User: A tryptophan sits on one of the helices at the binding site of this HEPN domain-containing protein from the FCB group. I have the target and a minibinder to start from.

Target: MLVRQWISRAENDLLHVRNTLAAQEIPWDTICFHSQQAAEKYLKAVLVFYAQPVPRTHDLEHLLGMVGQWIPQIQAQREALRWLTTFAVASRYPVETVEVADEPQGRRSLDIAQAIRRDCRAYLMELEPTLFDQSTAPPASCPSSSA

Starting design: MVVEAIHRLYRRFSSGEQRQALRQAFRSKTFRRAVRALNQDISRGDFDRFERRAREIIAEMDDPDMREVLRVFVEELREVYREAQQ

A model of the two together, with the target as the first chain:
């Protein structure tokens, strides 16, 4: 199911964040990048749940505008998501070396991603709780990269 | 099952006015609670309760646009359930 694939990929980004936070030296730019990716994928999961087109964008404010039609309280995160969007671009182009993400930026990025995760999960769980159950399906279930 | 039923509902409600009706329905707490209750009945395999609850909720819904959206959603969820039993 495509909705589950977006959620699973978002949770994988957050797993990367958790593993990175356990390191002796924490690359905070990696935390910011995966936090942005997790938020993006959760917003896209809501769009897919409602059979909406999924824009090819990393602009979280744009995605928020679409998702806010169903989850209006998420609009309170508009400025935070505009800020978080910058880490999708910055972490991809090291020639923009003016500022390397620091610990406060990394922790803020994760807090924002967790807030988006909570709102999206609470909303979708109200309608379909099995989206968040662990699958016990046989390992032959396709990773669904094409779903 | 509910996600597939929602996708079928959206395919059937394809005009701008129909899509607006879908958005208004899914923004309503009353409508979402109905969807959750019906999804729970179907997920537990309690088809008799699903049918009773569907009839009651549809009959009590005052908004004709929302009532039509719910009626079609129930139809699609029932169909998705029956296909899963095969």
């Amino acid at each position: 199911m495509l909705v589950r694939q977006w959620i699973s990929r978002a949770e994988n980004d957050l797993l990367h964040v958790r593993n990175t936070l356990a390191a002796q030296e924490i690359p905070w730019d990696t935390i910011c990048f995966h936090s942005q990716q997790a938020a993006e994928k959760y917003l896209k999961a809501v769009l897919v749940f409602y059979a909406q087109p999924v824009p090819r964008t990393h602009d979280l404010e744009h995605l928020l505008g679409m998702v806010g039609q169903w989850i209006p309280q998420i609009q309170a995160q508009r400025e935070a998501l505009r800020w978080l969007t910058t880490f999708a671009v910055a972490s991809r182009y090291p020639v923009e070396t003016v500022e390397v993400a620091d610990e406060p930026q990394g922790r803020r990025s994760l807090d924002i991603a967790q807030a988006i995760r909570r709102d999206c999960r609470a909303y979708l769980m109200e309608l379909e709780p099995t989206l968040f159950d662990q699958s016990t399906a046989p390992p032959a279930s396709c990773p669904s990269s094409s779903a | 099952m509910v996600v597939e039923a929602i996708h079928r509902l959206y395919r059937r409600f394809s005009s701008g006015e129909q899509r607006q009706a879908l958005r208004q329905a899914f923004r309503s707490k009353t409508f979402r609670r109905a969807v959750r209750a019906l999804n729970q009945d179907i997920s537990r395999g309690d088809f008799d309760r699903f049918e009773r609850r569907a009839r009651e909720i549809i009959a009590e819904m005052d908004d004709p646009d929302m009532r039509e959206v719910l009626r079609v959603f129930v139809e699609e969820l029932r169909e998705v359930y029956r296909e899963a039993q095969q």

How do they meet?

Expert: All the structures and outcomes here are computed, not measured. That tryptophan is the target's W70. The binder's first helix lies against the target's F49 and Y50, its second reaches Q69 beside W70, and its third covers the stretch from Y123 to E128.

User: What happens if the binder takes R27A, E60S and V72A?

Expert: Predicted affinity decreases. R27 rests against the target's Q69, while the other two positions have no steady contact. The variant has no reliable pose, so the cause is uncertain, though alanine may be too short to reach Q69. The starting sequence remains the working design.

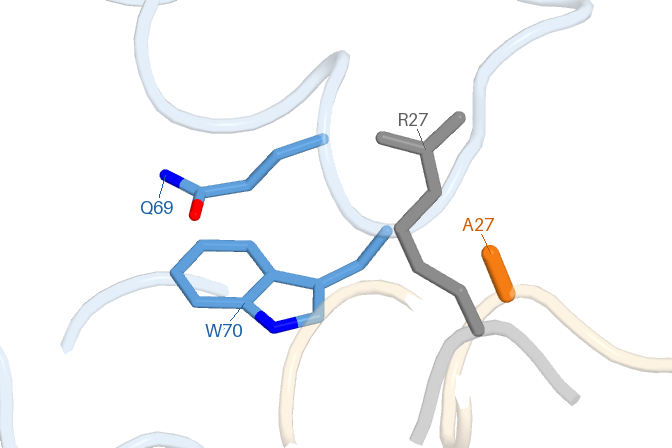
R27A near the target's Q69 and W70, with the old side chain gray, the new one orange and target residues blue. The close-ups each come from a single predicted structure, whose polar contacts are dashed; the text counts only contacts that most of the models share.

User: And V3I, S43R and F47L?

Expert: This variant is predicted to strengthen binding and becomes the working design. Isoleucine keeps valine's contacts with the target's M1 and F49 and adds the target's V3 and L131, so its extra carbon may fill this greasy patch better. R43 gains contact with the target's T130, while L47 stays off the interface. The three changes share the credit.

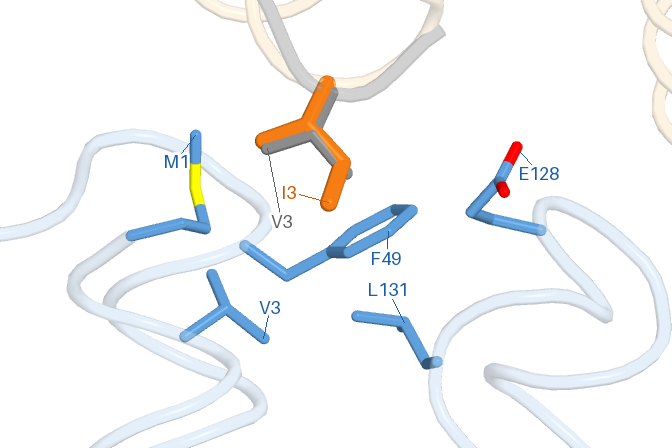
V3I with the target's M1, V3, F49, E128 and L131.

User: What about R27A with N39R and E56R?

Expert: It comes out far behind in the prediction, with no dependable pose. N39 hydrogen-bonds to the target's L127 backbone and E128, and a long arginine may not reproduce that close geometry. R27's contact with the target's Q69 is also at stake, whereas E56 has no steady partner.

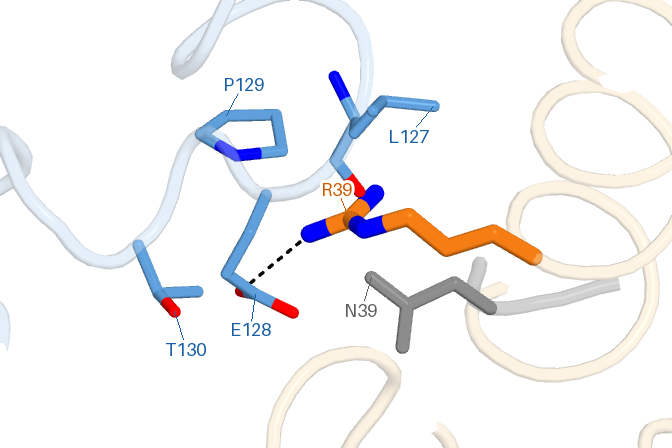
N39R beside the target's L127, E128, P129 and T130.

User: How do I3F, Y10W and R36N fare?

Expert: Predicted affinity decreases sharply. Phenylalanine keeps the target's F49 and L131 and touches E128, but loses M1 and V3. Tryptophan contacts the target's Q52 and W70, giving up tyrosine's hydrogen bond to W70 and its packing on Y50 and A51. The shorter N36 merely touches the target's E126, where arginine bonded to the M125 and E126 backbone. Any of these losses could matter.

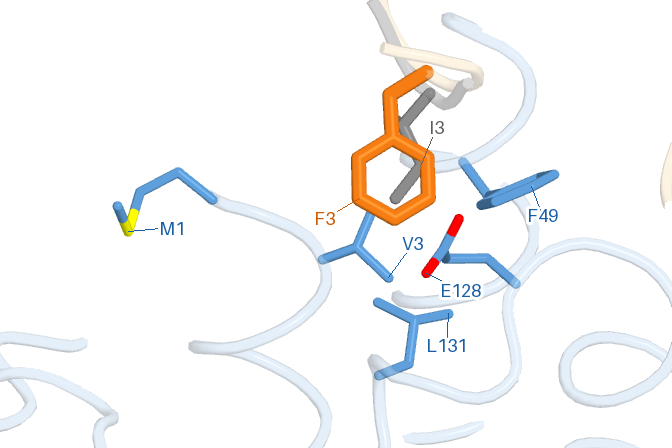
I3F among the target's M1, V3, F49, E128 and L131.

User: Suppose the changes are Y10I, R23A and F26Y.

Expert: They are predicted to weaken binding greatly, and the binder's placement becomes uncertain. Y10 and R23 hydrogen-bond to the target's W70 and Q69 respectively, which neither new side chain can do. F26 lies against the target's Y50, where an added hydroxyl might fit poorly.

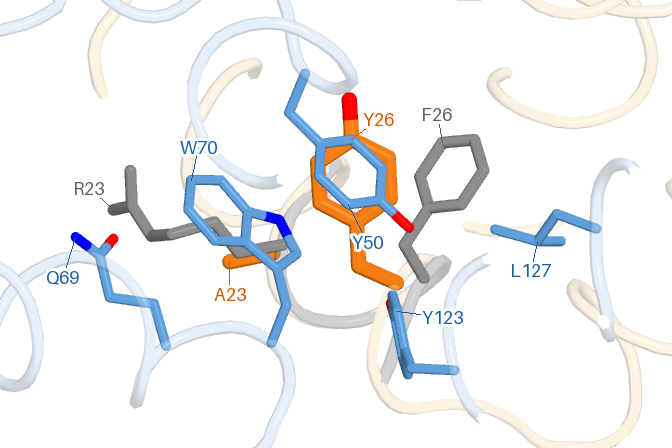
F26Y and R23A laid onto the earlier design's pose, with the target's Y50, Q69, W70, Y123 and L127.

User: What do I6E, R23K and R27F do?

Expert: The variant falls far behind in the prediction and has no trustworthy pose. I6 sits against the target's F49 and Y50, so glutamate would put a charge against aromatic rings, a plausible cost. Both arginines that contact the target's Q69 are replaced too.

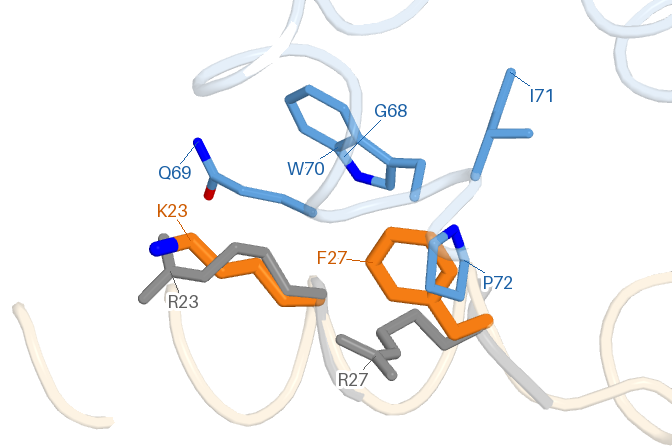
R27F and R23K laid onto the earlier design's pose, near the target's Q69, W70 and P72.

User: And Y10A, Q18G and R27Q?

Expert: Predicted affinity increases greatly, and all three join the working design. Where arginine simply leaned on the target's Q69, Q27 hydrogen-bonds to its backbone and touches P72. A10 only grazes the target's A51, and G18 has no steady contact. Meanwhile, the binder's L22 and F26 both gain the target's W70, and F26 also reaches L127, although I3's contact with L131 and R23's bond to Q69 are lost. Removing the bulky tyrosine may let the second helix settle against the tryptophan, but no change is tested alone.

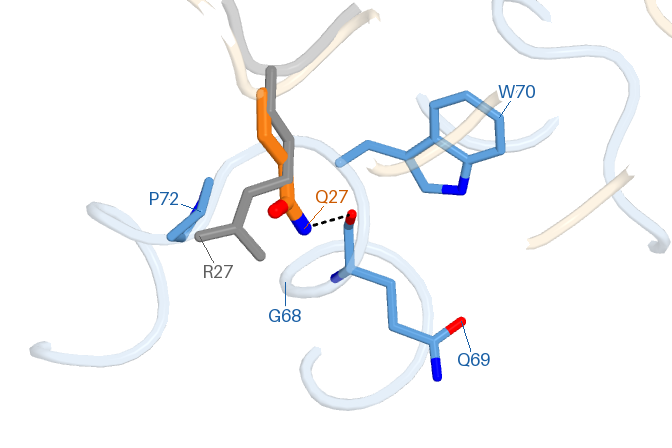
R27Q with the target's G68, Q69, W70 and P72.

User: What comes of A10F, F26D and R36Q?

Expert: Binding is predicted to weaken greatly, with no reliable pose. Aspartate would put a charge where F26 nestles among the target's Y50, W70 and L127. The variant also restores bulk at binder position 10 and removes the arginine that bonds to the target's M125 and E126 backbone.

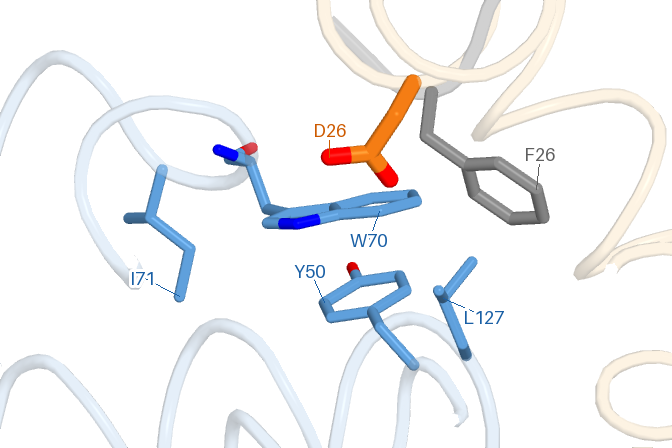
F26D laid onto the earlier design's pose, with the target's Y50, W70, I71 and L127.

User: How about L22V, Q27R and N39D?

Expert: That combination comes out far behind in the prediction, and its pose is unresolved. Valine may fall short of the target's W70, which L22 touches. Arginine may forfeit Q27's bond to the target's Q69 backbone, and aspartate lacks the amide hydrogens that N39 can donate to the target's L127 and E128.

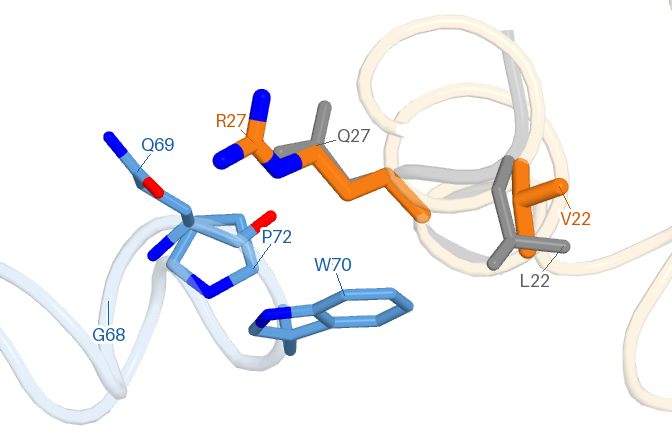
Q27R and L22V laid onto the earlier design's pose, near the target's Q69, W70 and P72.

User: What follows from I6M, R23V and Q27F?

Expert: A large decrease in predicted affinity, again without a dependable pose. Phenylalanine's side chain cannot make Q27's hydrogen bond to the target's Q69. The other changes could disturb I6's fit on the target's F49 and R23's on Q69 and W70.

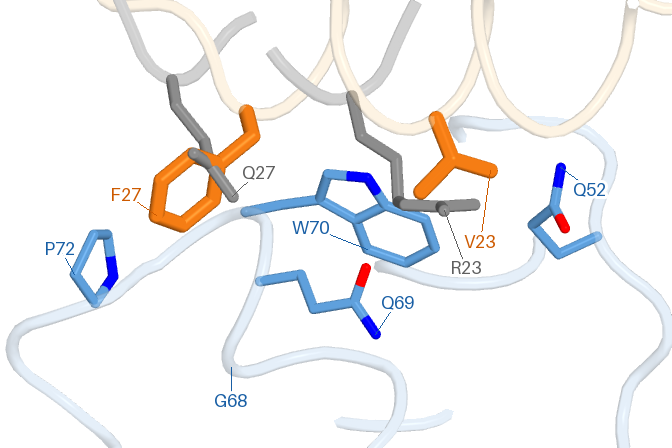
Q27F and R23V near the target's Q52, Q69, W70 and P72.

User: And A10P, L22K and N39D?

Expert: These are predicted to weaken binding markedly. D39 loses asparagine's hydrogen bonds and places a negative charge near the target's E128, which probably repels it. K22 still touches the target's W70 but brings a charge to the ring. P10 makes no steady contact and may distort the first helix.

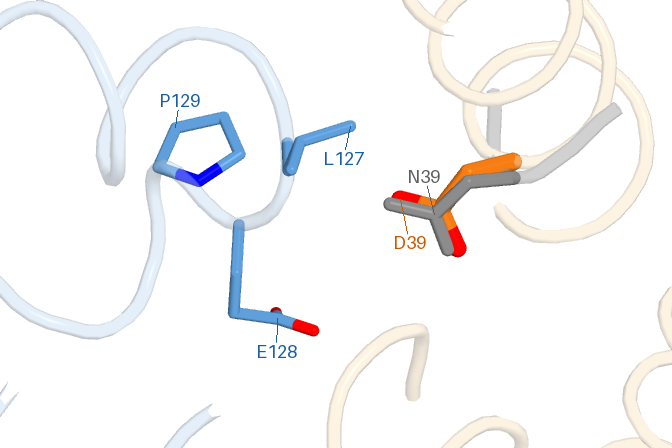
N39D beside the target's L127, E128 and P129.

User: What about Q20K, R23P and R71E?

Expert: This variant comes out ahead in the prediction and becomes the working design. P23 lies against the target's Q69 and W70, just as arginine did, and binder positions 20 and 71 have no steady contact before or after. Proline's compact ring may suit the tryptophan, but the contacts do not explain the gain.

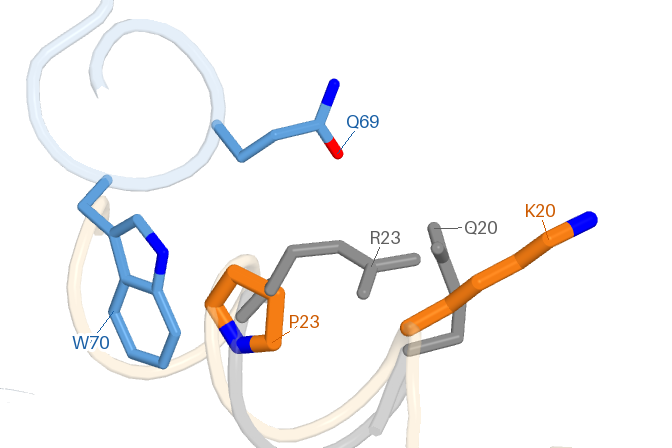
R23P and Q20K, with the target's Q69 and W70.

User: How does the binder respond to I3V, R32K and R43Q?

Expert: Predicted affinity decreases steeply. I3 now touches the target's M1, F49, E128 and L131, and valine keeps only F49. K32 preserves the salt bridge with the target's E126 but loses Y123. Q43 hydrogen-bonds to the target's E128, which arginine only brushed, yet that apparently cannot offset the lost packing.

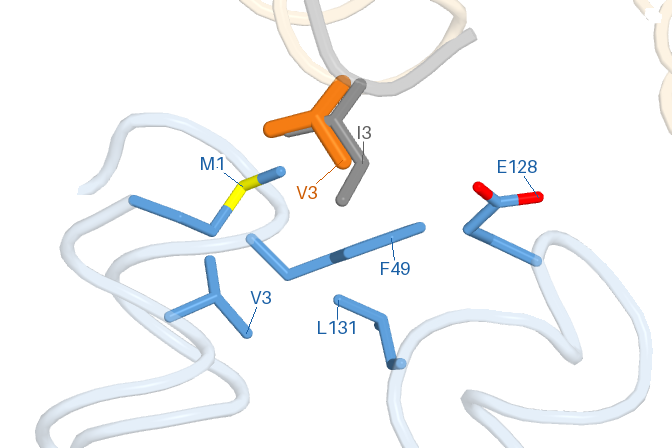
I3V with the target's M1, V3, F49, E128 and L131.

User: And to I3M, P23E and R43Y?

Expert: The prediction puts them far behind. Methionine contacts the target's M1, V3 and F49 but lets go of E128 and L131. E23 keeps proline's partners, the target's Q69 and W70, while bringing a charge beside them. Y43 rests on the target's T130, and the binder's R32 loses its packing against E126. No single cause stands out.

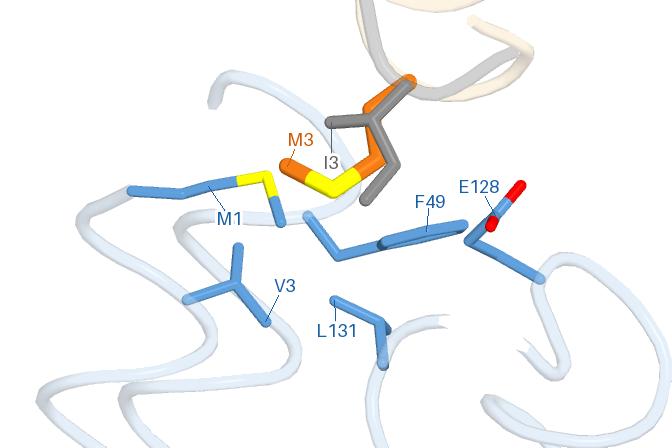
I3M with the target's M1, V3, F49, E128 and L131.

User: What if the changes are V2R, F26Q and V35S?

Expert: They are predicted to weaken binding greatly and leave no credible pose. F26 and V35 both cover the target's L127, and polar replacements would probably shield that leucine poorly. Arginine in place of V2 might pair with the target's E128, but nothing here shows it.

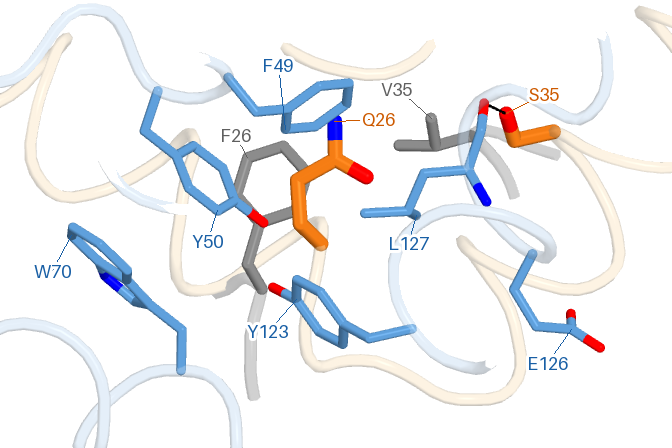
F26Q and V35S near the target's Y50, W70, Y123 and L127.

User: And I3D, F26L and R43K?

Expert: Predicted affinity decreases substantially, and the pose is uncertain. Aspartate would bring a negative charge to I3's largely greasy patch, close to the target's E128. Leucine stays hydrophobic but lacks the flat ring that F26 sets among the target's Y50, W70 and L127. K43 keeps the charge at a position with only light contact.

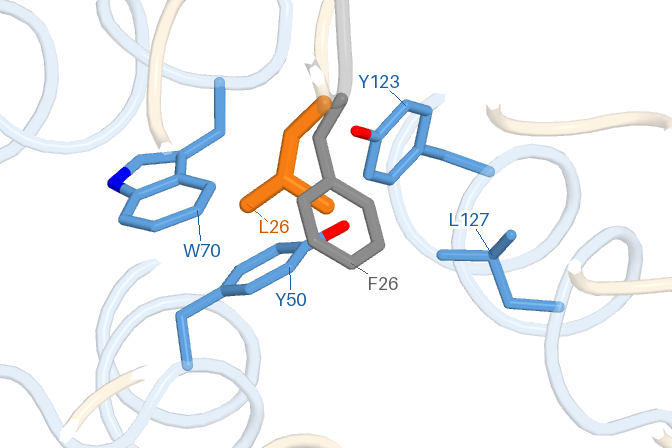
F26L laid onto the earlier design's pose, with the target's Y50, W70, Y123 and L127.

User: Which design is best overall?

Expert: The one carrying V3I, Y10A, Q18G, Q20K, R23P, R27Q, S43R, F47L and R71E. It comes out far ahead of the start in the prediction, and its interface is modelled with confidence.

Final design: MVIEAIHRLARRFSSGEGRKALPQAFQSKTFRRAVRALNQDIRRGDLDRFERRAREIIAEMDDPDMREVLEVFVEELREVYREAQQ

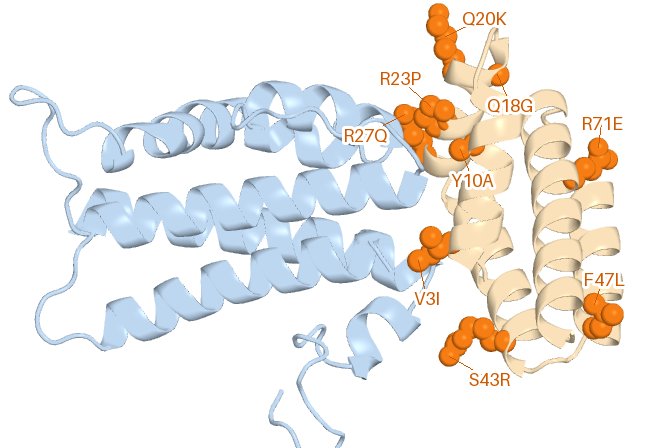
The final complex, with the target pale blue, the binder pale orange and side chains that differ from the start as orange spheres.

User: So what does this target want from a binder?

Expert: The predictions favor hydrophobic packing edged by hydrogen bonds, though every change comes in a group, so individual preferences are inferences. On the first helix, I3 and I6 cover the target's F49 region, H7 bonds to the target's V48 and F49 backbone, and a small alanine suits position 10. On the second, L22, P23 and F26 gather around the target's W70, while Q27's amide bonds to the Q69 backbone. On the third, V35 covers the target's L127, R32 pairs with E126, and R36 and the neutral N39 bond to the nearby backbone.

The predictions argue against replacing F26, even with tyrosine or leucine, and against large side chains or proline at binder position 10. They also disfavor charges on the hydrophobic contacts and acidic residues close to the target's E128.